# An antibody at a Streptomyces LysM protein

An arginine on a loop of the target sits where both antibody chains meet it, pairing with a heavy-chain glutamate and hydrogen-bonding to the light-chain backbone. Nearby lie exposed leucines and a helix of mixed charge. The target is a LysM peptidoglycan-binding domain-containing protein from Streptomyces, possibly represented here by a single domain.

Target sequence: MTGHQADRPTDPQLARAPGSPSTRQLWVVVRGDSLQSIAARHSGRVADWRRIAELNGIDDPSGLRPGRTLLLPGPAEY

Starting antibody Fv: VH: QVQLVQSGAEVKKPGASVKVSCKGSGYNFTRRLIHWVRQAPGQRLEWIGEISPSRGSAYYNQKFKGRVTLTVDISASTAYMELSSLRSEDTAVYYCARLQLFPGYSPQSGVWGQGTLVTVSS VL: DVVMTQSPLSLPVTPGEPASISCRSSQSQLLYNGGSVINWYLQKPGQSPQLLIYGNSNRYSGVPDRFSGSGSGTDFTLKISRVEAEDVGVYYCMQGLNNPMTFGQGTKVEIK

A model of the two together, with the target as the first chain:
Amino acid sequence: MTGHQADRPTDPQLARAPGSPSTRQLWVVVRGDSLQSIAARHSGRVADWRRIAELNGIDDPSGLRPGRTLLLPGPAEY
Amino acid sequence: QVQLVQSGAEVKKPGASVKVSCKGSGYNFTRRLIHWVRQAPGQRLEWIGEISPSRGSAYYNQKFKGRVTLTVDISASTAYMELSSLRSEDTAVYYCARLQLFPGYSPQSGVWGQGTLVTVSS
Amino acid sequence: DVVMTQSPLSLPVTPGEPASISCRSSQSQLLYNGGSVINWYLQKPGQSPQLLIYGNSNRYSGVPDRFSGSGSGTDFTLKISRVEAEDVGVYYCMQGLNNPMTFGQGTKVEIK
Repeated sequence: MTGHQADRPTDPQLARAPGSPSTRQLWVVVRGDSLQSIAARHSGRVADWRRIAELNGIDDPSGLRPGRTLLLPGPAEY
Repeated sequence: QVQLVQSGAEVKKPGASVKVSCKGSGYNFTRRLIHWVRQAPGQRLEWIGEISPSRGSAYYNQKFKGRVTLTVDISASTAYMELSSLRSEDTAVYYCARLQLFPGYSPQSGVWGQGTLVTVSS
Repeated sequence: DVVMTQSPLSLPVTPGEPASISCRSSQSQLLYNGGSVINWYLQKPGQSPQLLIYGNSNRYSGVPDRFSGSGSGTDFTLKISRVEAEDVGVYYCMQGLNNPMTFGQGTKVEIK
């Protein structure tokens, strides 16, 4: 499955327009994603996977399934 | 079953502080954000802020920043909201909640506490 | 802050008939996949709010299929296909995309 991560905010130069520091974003899980890999890519810190898990109500990180959607914390919410 | 149980009603004078507790049970307390929301009589619900139990970090509605402090005691599975410099307009029912915002991985993540009435009067 | 505006604010209904509640946001709630983080809650008298709909159109566990949510951008709707007596209370919409998260004024549904 080709995971479409349209408009994923992985580029720090595209970081937050002024006035919306807590805007949350979507991530569509693809094969090979883990919360750790998503955190490393999105926030730059593997340990931030716990914040993603909390926001999405994920008890078992290994239960992440391709095609499902995650809500990512805004940059200021990590 | 997942529950959030809050401390009892409080009557306070203007200028005082109040600390409301919210004890979670039936789940791993460190796995979910705790949100705080209030409702003044006859008014809409108003989001105060949220706290991550695993990190201890909180994010606030700017309206309350400087007067509200959110904390957790993980060993007691309890979140706290403290509001200082109370005014009569702070009279409200205060709720803690786990908010379900999108398709989650747990079917029962949208639980609210029973509410705590805080009355501020002279 | 994103202002959420509900209409009507009072909605007297006859059991068995449909009901519709509108919620409008002061700025777009559109996500780049076409979805929105809009929740609907029911608060019965003397009770905490209870979740009905999350993420615009997903029914929460145990919510009857007579409840449905829809909308996009700035306009959102909760529909009750056949109102029952147990559906009375105040309905609130909420946006969860922007800080602070904000609620509508509420719509009081009551039996006429």

Antibody residues are marked HC (heavy chain) or LC (light chain) and numbered sequentially along each chain; unmarked residues belong to the target. All structures are models, and their implications for binding are computed estimates that no experiment has checked. Each round alters the parent sequence, the best design so far, and unfavorable mutations are discarded.

## Round 1: HC L33D

HC L33, in CDR-H1, rests against R51, E54 and L55 on the target helix. Replacing it with aspartate is predicted to weaken binding. The model yields no reliable pose, but lost hydrophobic contact and a carboxylate beside E54 are plausible causes.

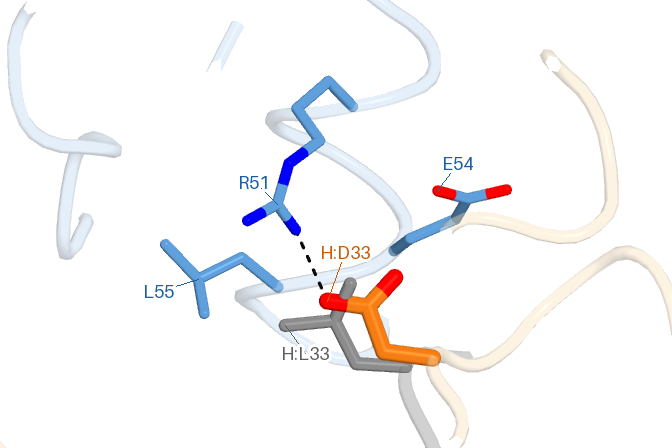
HC L33D, with the old side chain in gray, the new one in orange, and target residues R51, E54 and L55 in blue. The close-ups each come from a single predicted structure, whose polar contacts are dashed; only those that persist from model to model count as bonds in the text.

## Round 2: LC N99D

LC N99, in CDR-L3, lies against S22. Turning its amide into an acid is computed to be unfavorable. The resulting complex is too uncertain to assign contacts, though repulsion from nearby E77 may contribute.

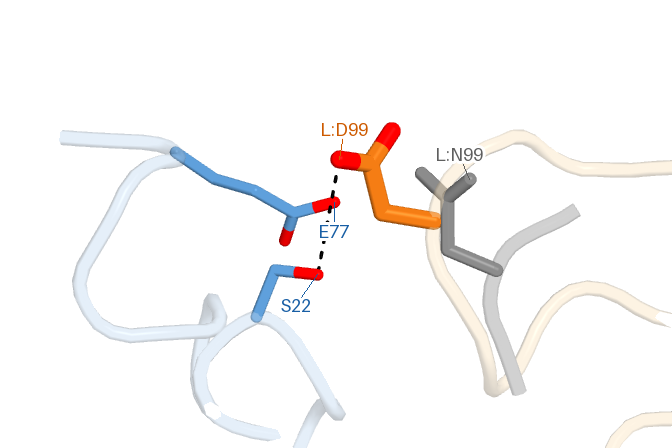
LC N99D with target residues S22 and E77.

## Round 3: HC L101D

HC L101, in CDR-H3, only grazes R24, L55 and L71. Aspartate here is predicted to weaken binding greatly. No dependable pose emerges. Stripping water from a charge between leucines probably costs more than R24 can repay.

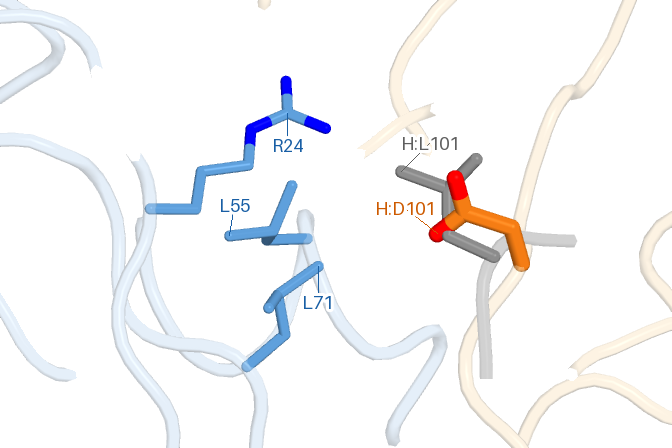
HC L101D among target residues R24, L55 and L71.

## Round 4: LC N99V

Valine replaces LC N99, the neighbor of S22. The mutation is predicted to strengthen binding and enters the parent sequence. LC V99 nestles against S22, R24 and E77, while its backbone hydrogen-bonds to S22. A compact, branched side chain may fill this space and steady the backbone without bringing negative charge to E77.

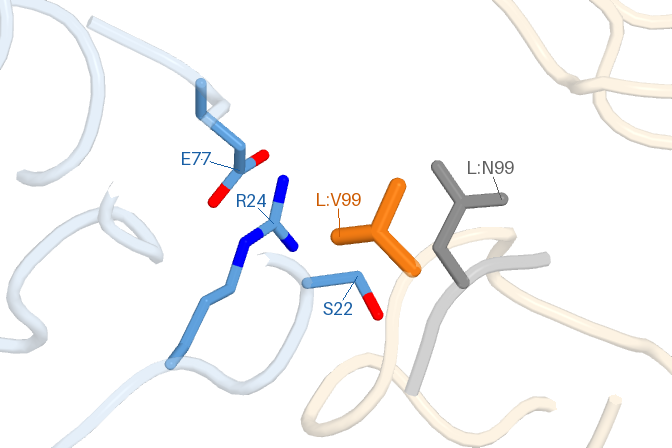
LC N99V with target residues S22, R24 and E77.

## Round 5: LC N33L

LC N33, in CDR-L1, contacts L26. A change to leucine is computed to be unfavorable. The new side chain hardly reaches L26, and the backbone hydrogen bond from HC S54 to E54 disappears. Added hydrophobicity seems of little use when the shape fits less closely.

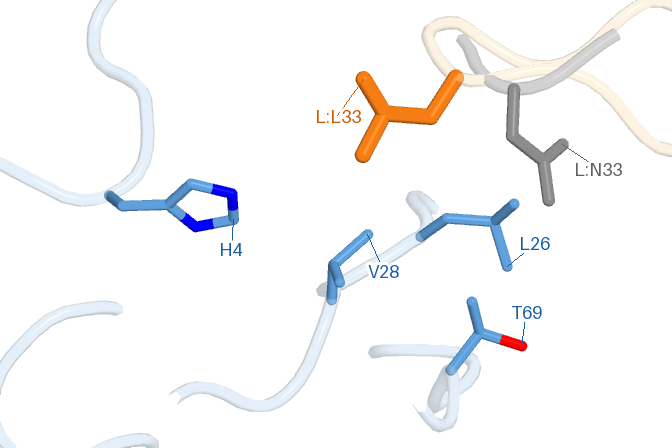
LC N33L near target residues H4, L26, V28 and T69.

## Round 6: LC N98H

LC N98, in CDR-L3, forms a hydrogen bond with T23. Histidine in its place is computed to be favorable and is carried forward. LC H98 bonds to the same partner, so the contacts do not explain the gain.

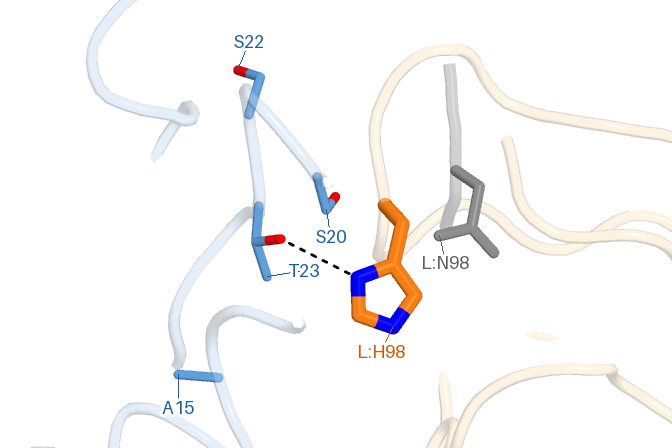
LC N98H near target residues A15, S20, S22 and T23.

## Round 7: HC R32H

HC R32, in CDR-H1, lies over G57 and forms a salt bridge with D59. Substituting histidine is predicted to weaken binding. HC H32 still covers G57 and hydrogen-bonds to D59, and LC H98 gains contact with T23. Because histidine is mostly neutral, the likely cost is the lost charge pairing.

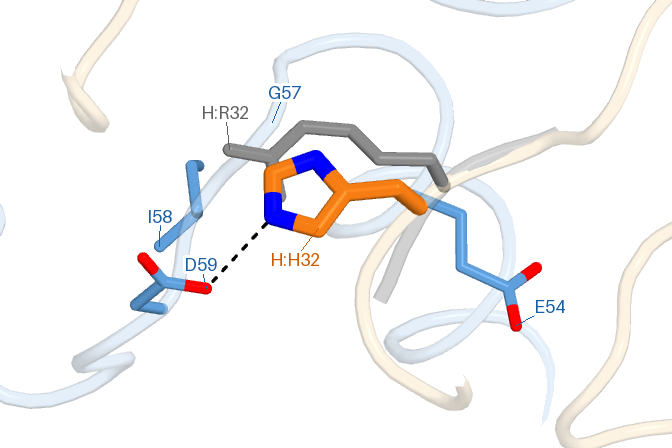
HC R32H with target residues E54, G57, I58 and D59.

## Round 8: HC T30K

HC T30, in CDR-H1, makes only glancing contact with E54. Lysine at this position is computed to be unfavorable. It finds no salt bridge to E54. Meanwhile, HC L33 loses contact with R51, HC S54 loses its backbone bond to E54, and HC R55 approaches the similarly charged R51. The penalty may therefore be indirect.

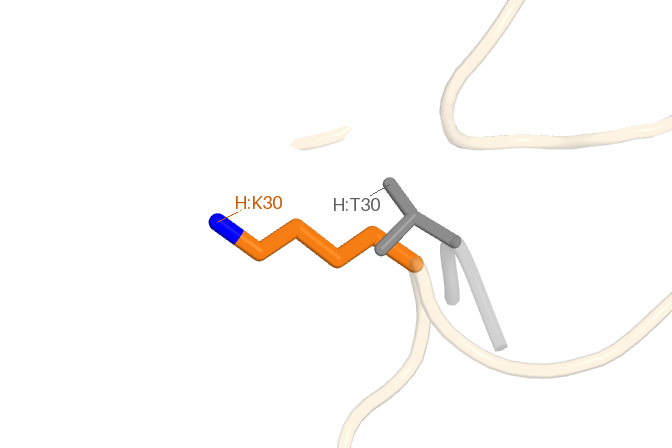
HC T30K, with no target residue close enough to be drawn.

## Round 9: LC L97Y

LC L97, in CDR-L3, sits against T23 and R24 and shares a main-chain hydrogen bond with R24. Tyrosine is predicted to weaken binding substantially. Those contacts all persist, and HC R32 adds a bond to the G57 backbone. The larger ring may introduce strain, but the contacts leave the result unexplained.

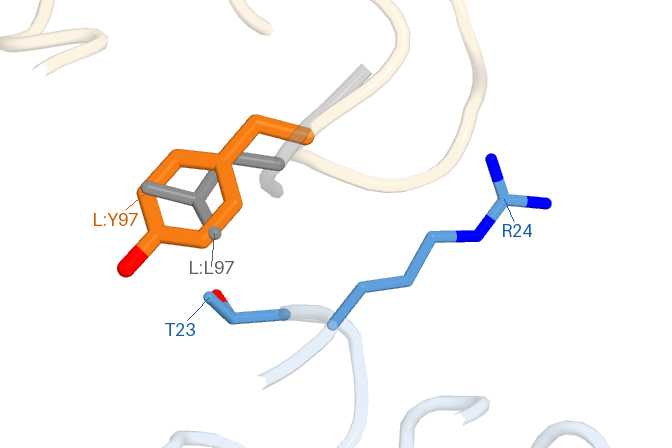
LC L97Y beside target residues T23 and R24.

## Round 10: HC S52Q

HC S52, in CDR-H2, hydrogen-bonds to E54. Its replacement by glutamine is computed to be unfavorable. HC Q52 leans on R51 and E54 without that bond, and the backbone bond from HC S54 to E54 also goes. Serine's short reach probably suits this tight polar arrangement.

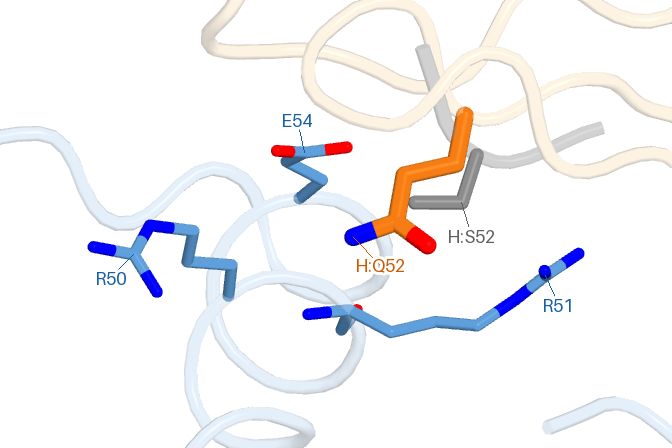
HC S52Q with target residues R50, R51 and E54.

## Round 11: HC R55E and LC G96Y

HC R55, which pairs with D48 but lies near R45, becomes glutamate. LC G96, whose backbone hydrogen-bonds to R24, becomes tyrosine. Together, the mutations are predicted to weaken binding sharply.

HC E55 merely brushes R50, and LC Y96 contacts L71 but lacks the bond to R24. HC L101 loses its contact with L71, while backbone bonds from HC S54 to E54 and HC S106 to G57 vanish. Charge reversal near D48 and crowding at L71 could each contribute, and their effects cannot be separated.

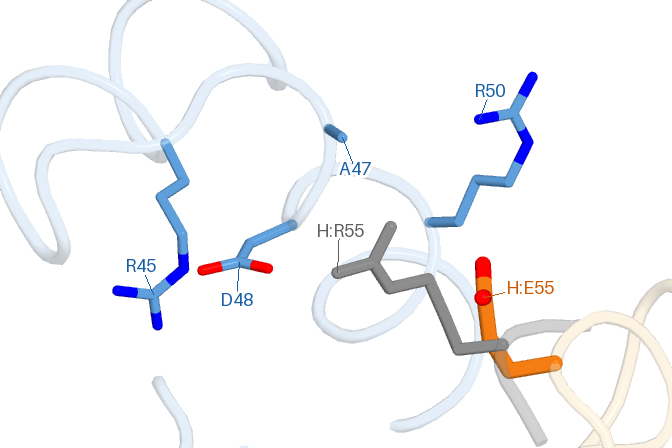
HC R55E near target residues R45, A47, D48 and R50.

## Round 12: HC H35Q

HC H35, in CDR-H1, is just within reach of R24. Exchanging it for glutamine is computed to be unfavorable. HC Q35 has no persistent target contact. Although HC S106 gains contact with D59, the salt bridge from HC R55 to D48 and the backbone bond from HC S54 to E54 are lost, and HC R55 nears R51. The histidine may help position neighboring loops.

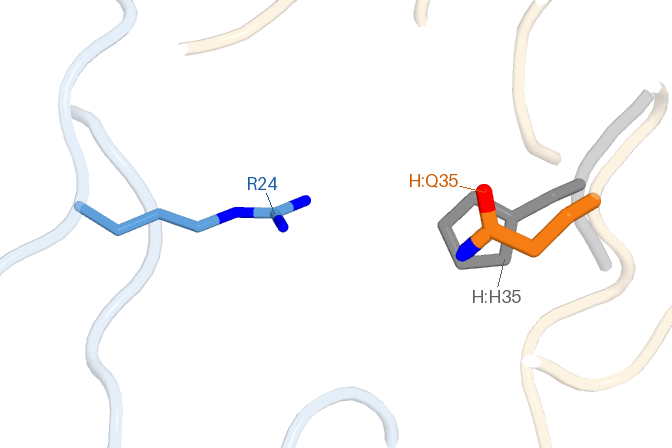
HC H35Q with target residue R24.

## Round 13: HC F102L

In the current parent sequence, HC F102 of CDR-H3 touches L26 and T69. Leucine here is predicted to strengthen binding, and the mutation is retained. HC L102 settles against L71, although the main-chain bond between HC S106 and G57 is lost. The smaller aliphatic side chain may fit this strand more comfortably than a rigid ring.

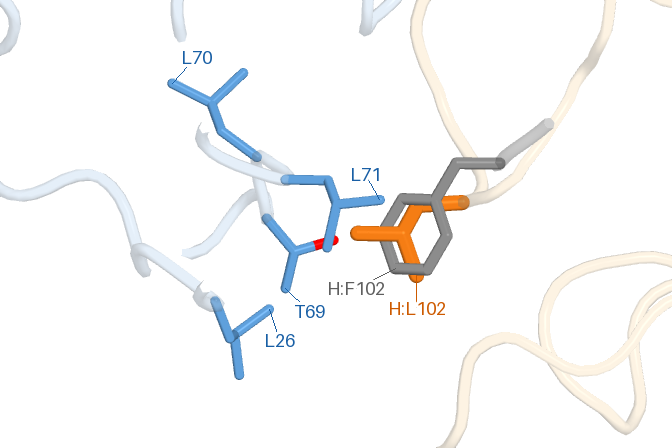
HC F102L with target residues L26, T69, L70 and L71.

## Round 14: LC M101Y

LC M101, in CDR-L3, rests against R24. A tyrosine there is computed to be unfavorable. LC Y101 keeps the contact and hydrogen-bonds to R24, but the salt bridge between HC E50 and R24 is lost. HC L33 also parts from L55, and HC S54 loses its backbone bond to E54. The bulky ring seems to gain its hydrogen bond at the expense of more valuable interactions.

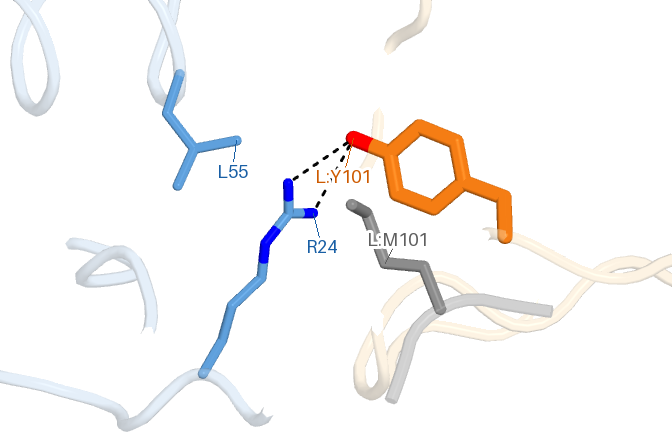
LC M101Y near target residues R24 and L55.

## Round 15: HC R32H and HC Y105S

Histidine replaces HC R32, which covers G57 and pairs with D59. Serine replaces HC Y105, which lies against I58, L64, R68 and L70. The combination is predicted to strengthen binding, and both mutations are kept.

HC H32 stays on G57 and hydrogen-bonds to D59. HC S105 touches G57 and bonds to the N56 backbone, and HC S106 regains its main-chain bond with G57. Farther away, HC R55 gains contact with R51 and LC Y32 with D7. Serine may let CDR-H3 approach the target backbone, offsetting the lost salt bridge. HC R32H alone is computed to be unfavorable in an earlier parent sequence, but HC Y105S is never tested alone, so the gain belongs to the pair.

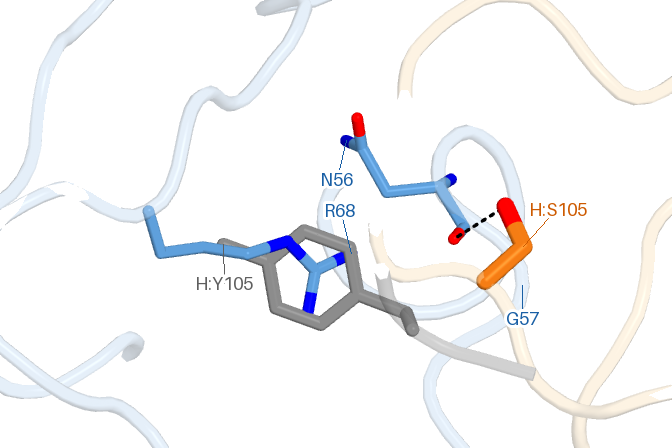
HC Y105S with target residues N56, G57 and R68, the old binder laid onto the new pose.

## The resulting design

The best design comes from round 15 and carries HC R32H, HC F102L, HC Y105S, LC N98H and LC N99V. Its interface is modeled with confidence, and it is predicted to bind far more strongly than the starting antibody.

Final sequence: VH: QVQLVQSGAEVKKPGASVKVSCKGSGYNFTRHLIHWVRQAPGQRLEWIGEISPSRGSAYYNQKFKGRVTLTVDISASTAYMELSSLRSEDTAVYYCARLQLLPGSSPQSGVWGQGTLVTVSS VL: DVVMTQSPLSLPVTPGEPASISCRSSQSQLLYNGGSVINWYLQKPGQSPQLLIYGNSNRYSGVPDRFSGSGSGTDFTLKISRVEAEDVGVYYCMQGLHVPMTFGQGTKVEIK

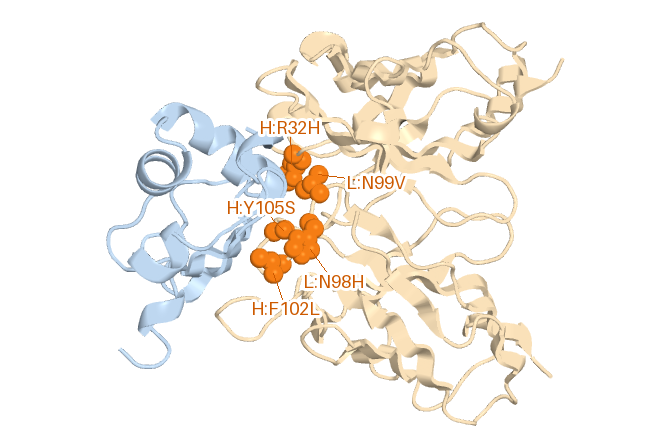
The whole final complex, with the target pale blue, the binder pale orange, and side chains that differ from the start as orange spheres.

## What this target wants from a binder

Around R24, the predictions favor an acidic partner at HC E50 and backbone hydrogen bonds from CDR-L3. They prefer histidine at LC 98, a compact valine at LC 99, and leucine and methionine over tyrosine at LC 97 and LC 101.

Along the helix, the favored design offers hydrophobic HC L33, short hydrogen-bonding serines at HC 52 and HC 54 for E54, and positive HC R55 for D48. L71 is best matched by leucines at HC 101 and HC 102. From N56 to D59, the models favor HC H32 together with a small, polar HC S105.

The predictions argue against aspartate at HC 33, HC 101 or LC 99, and against added aromatic bulk around R24. They also favor keeping HC T30, HC H35 and LC N33, whose replacements disturb modeled contacts elsewhere in the interface.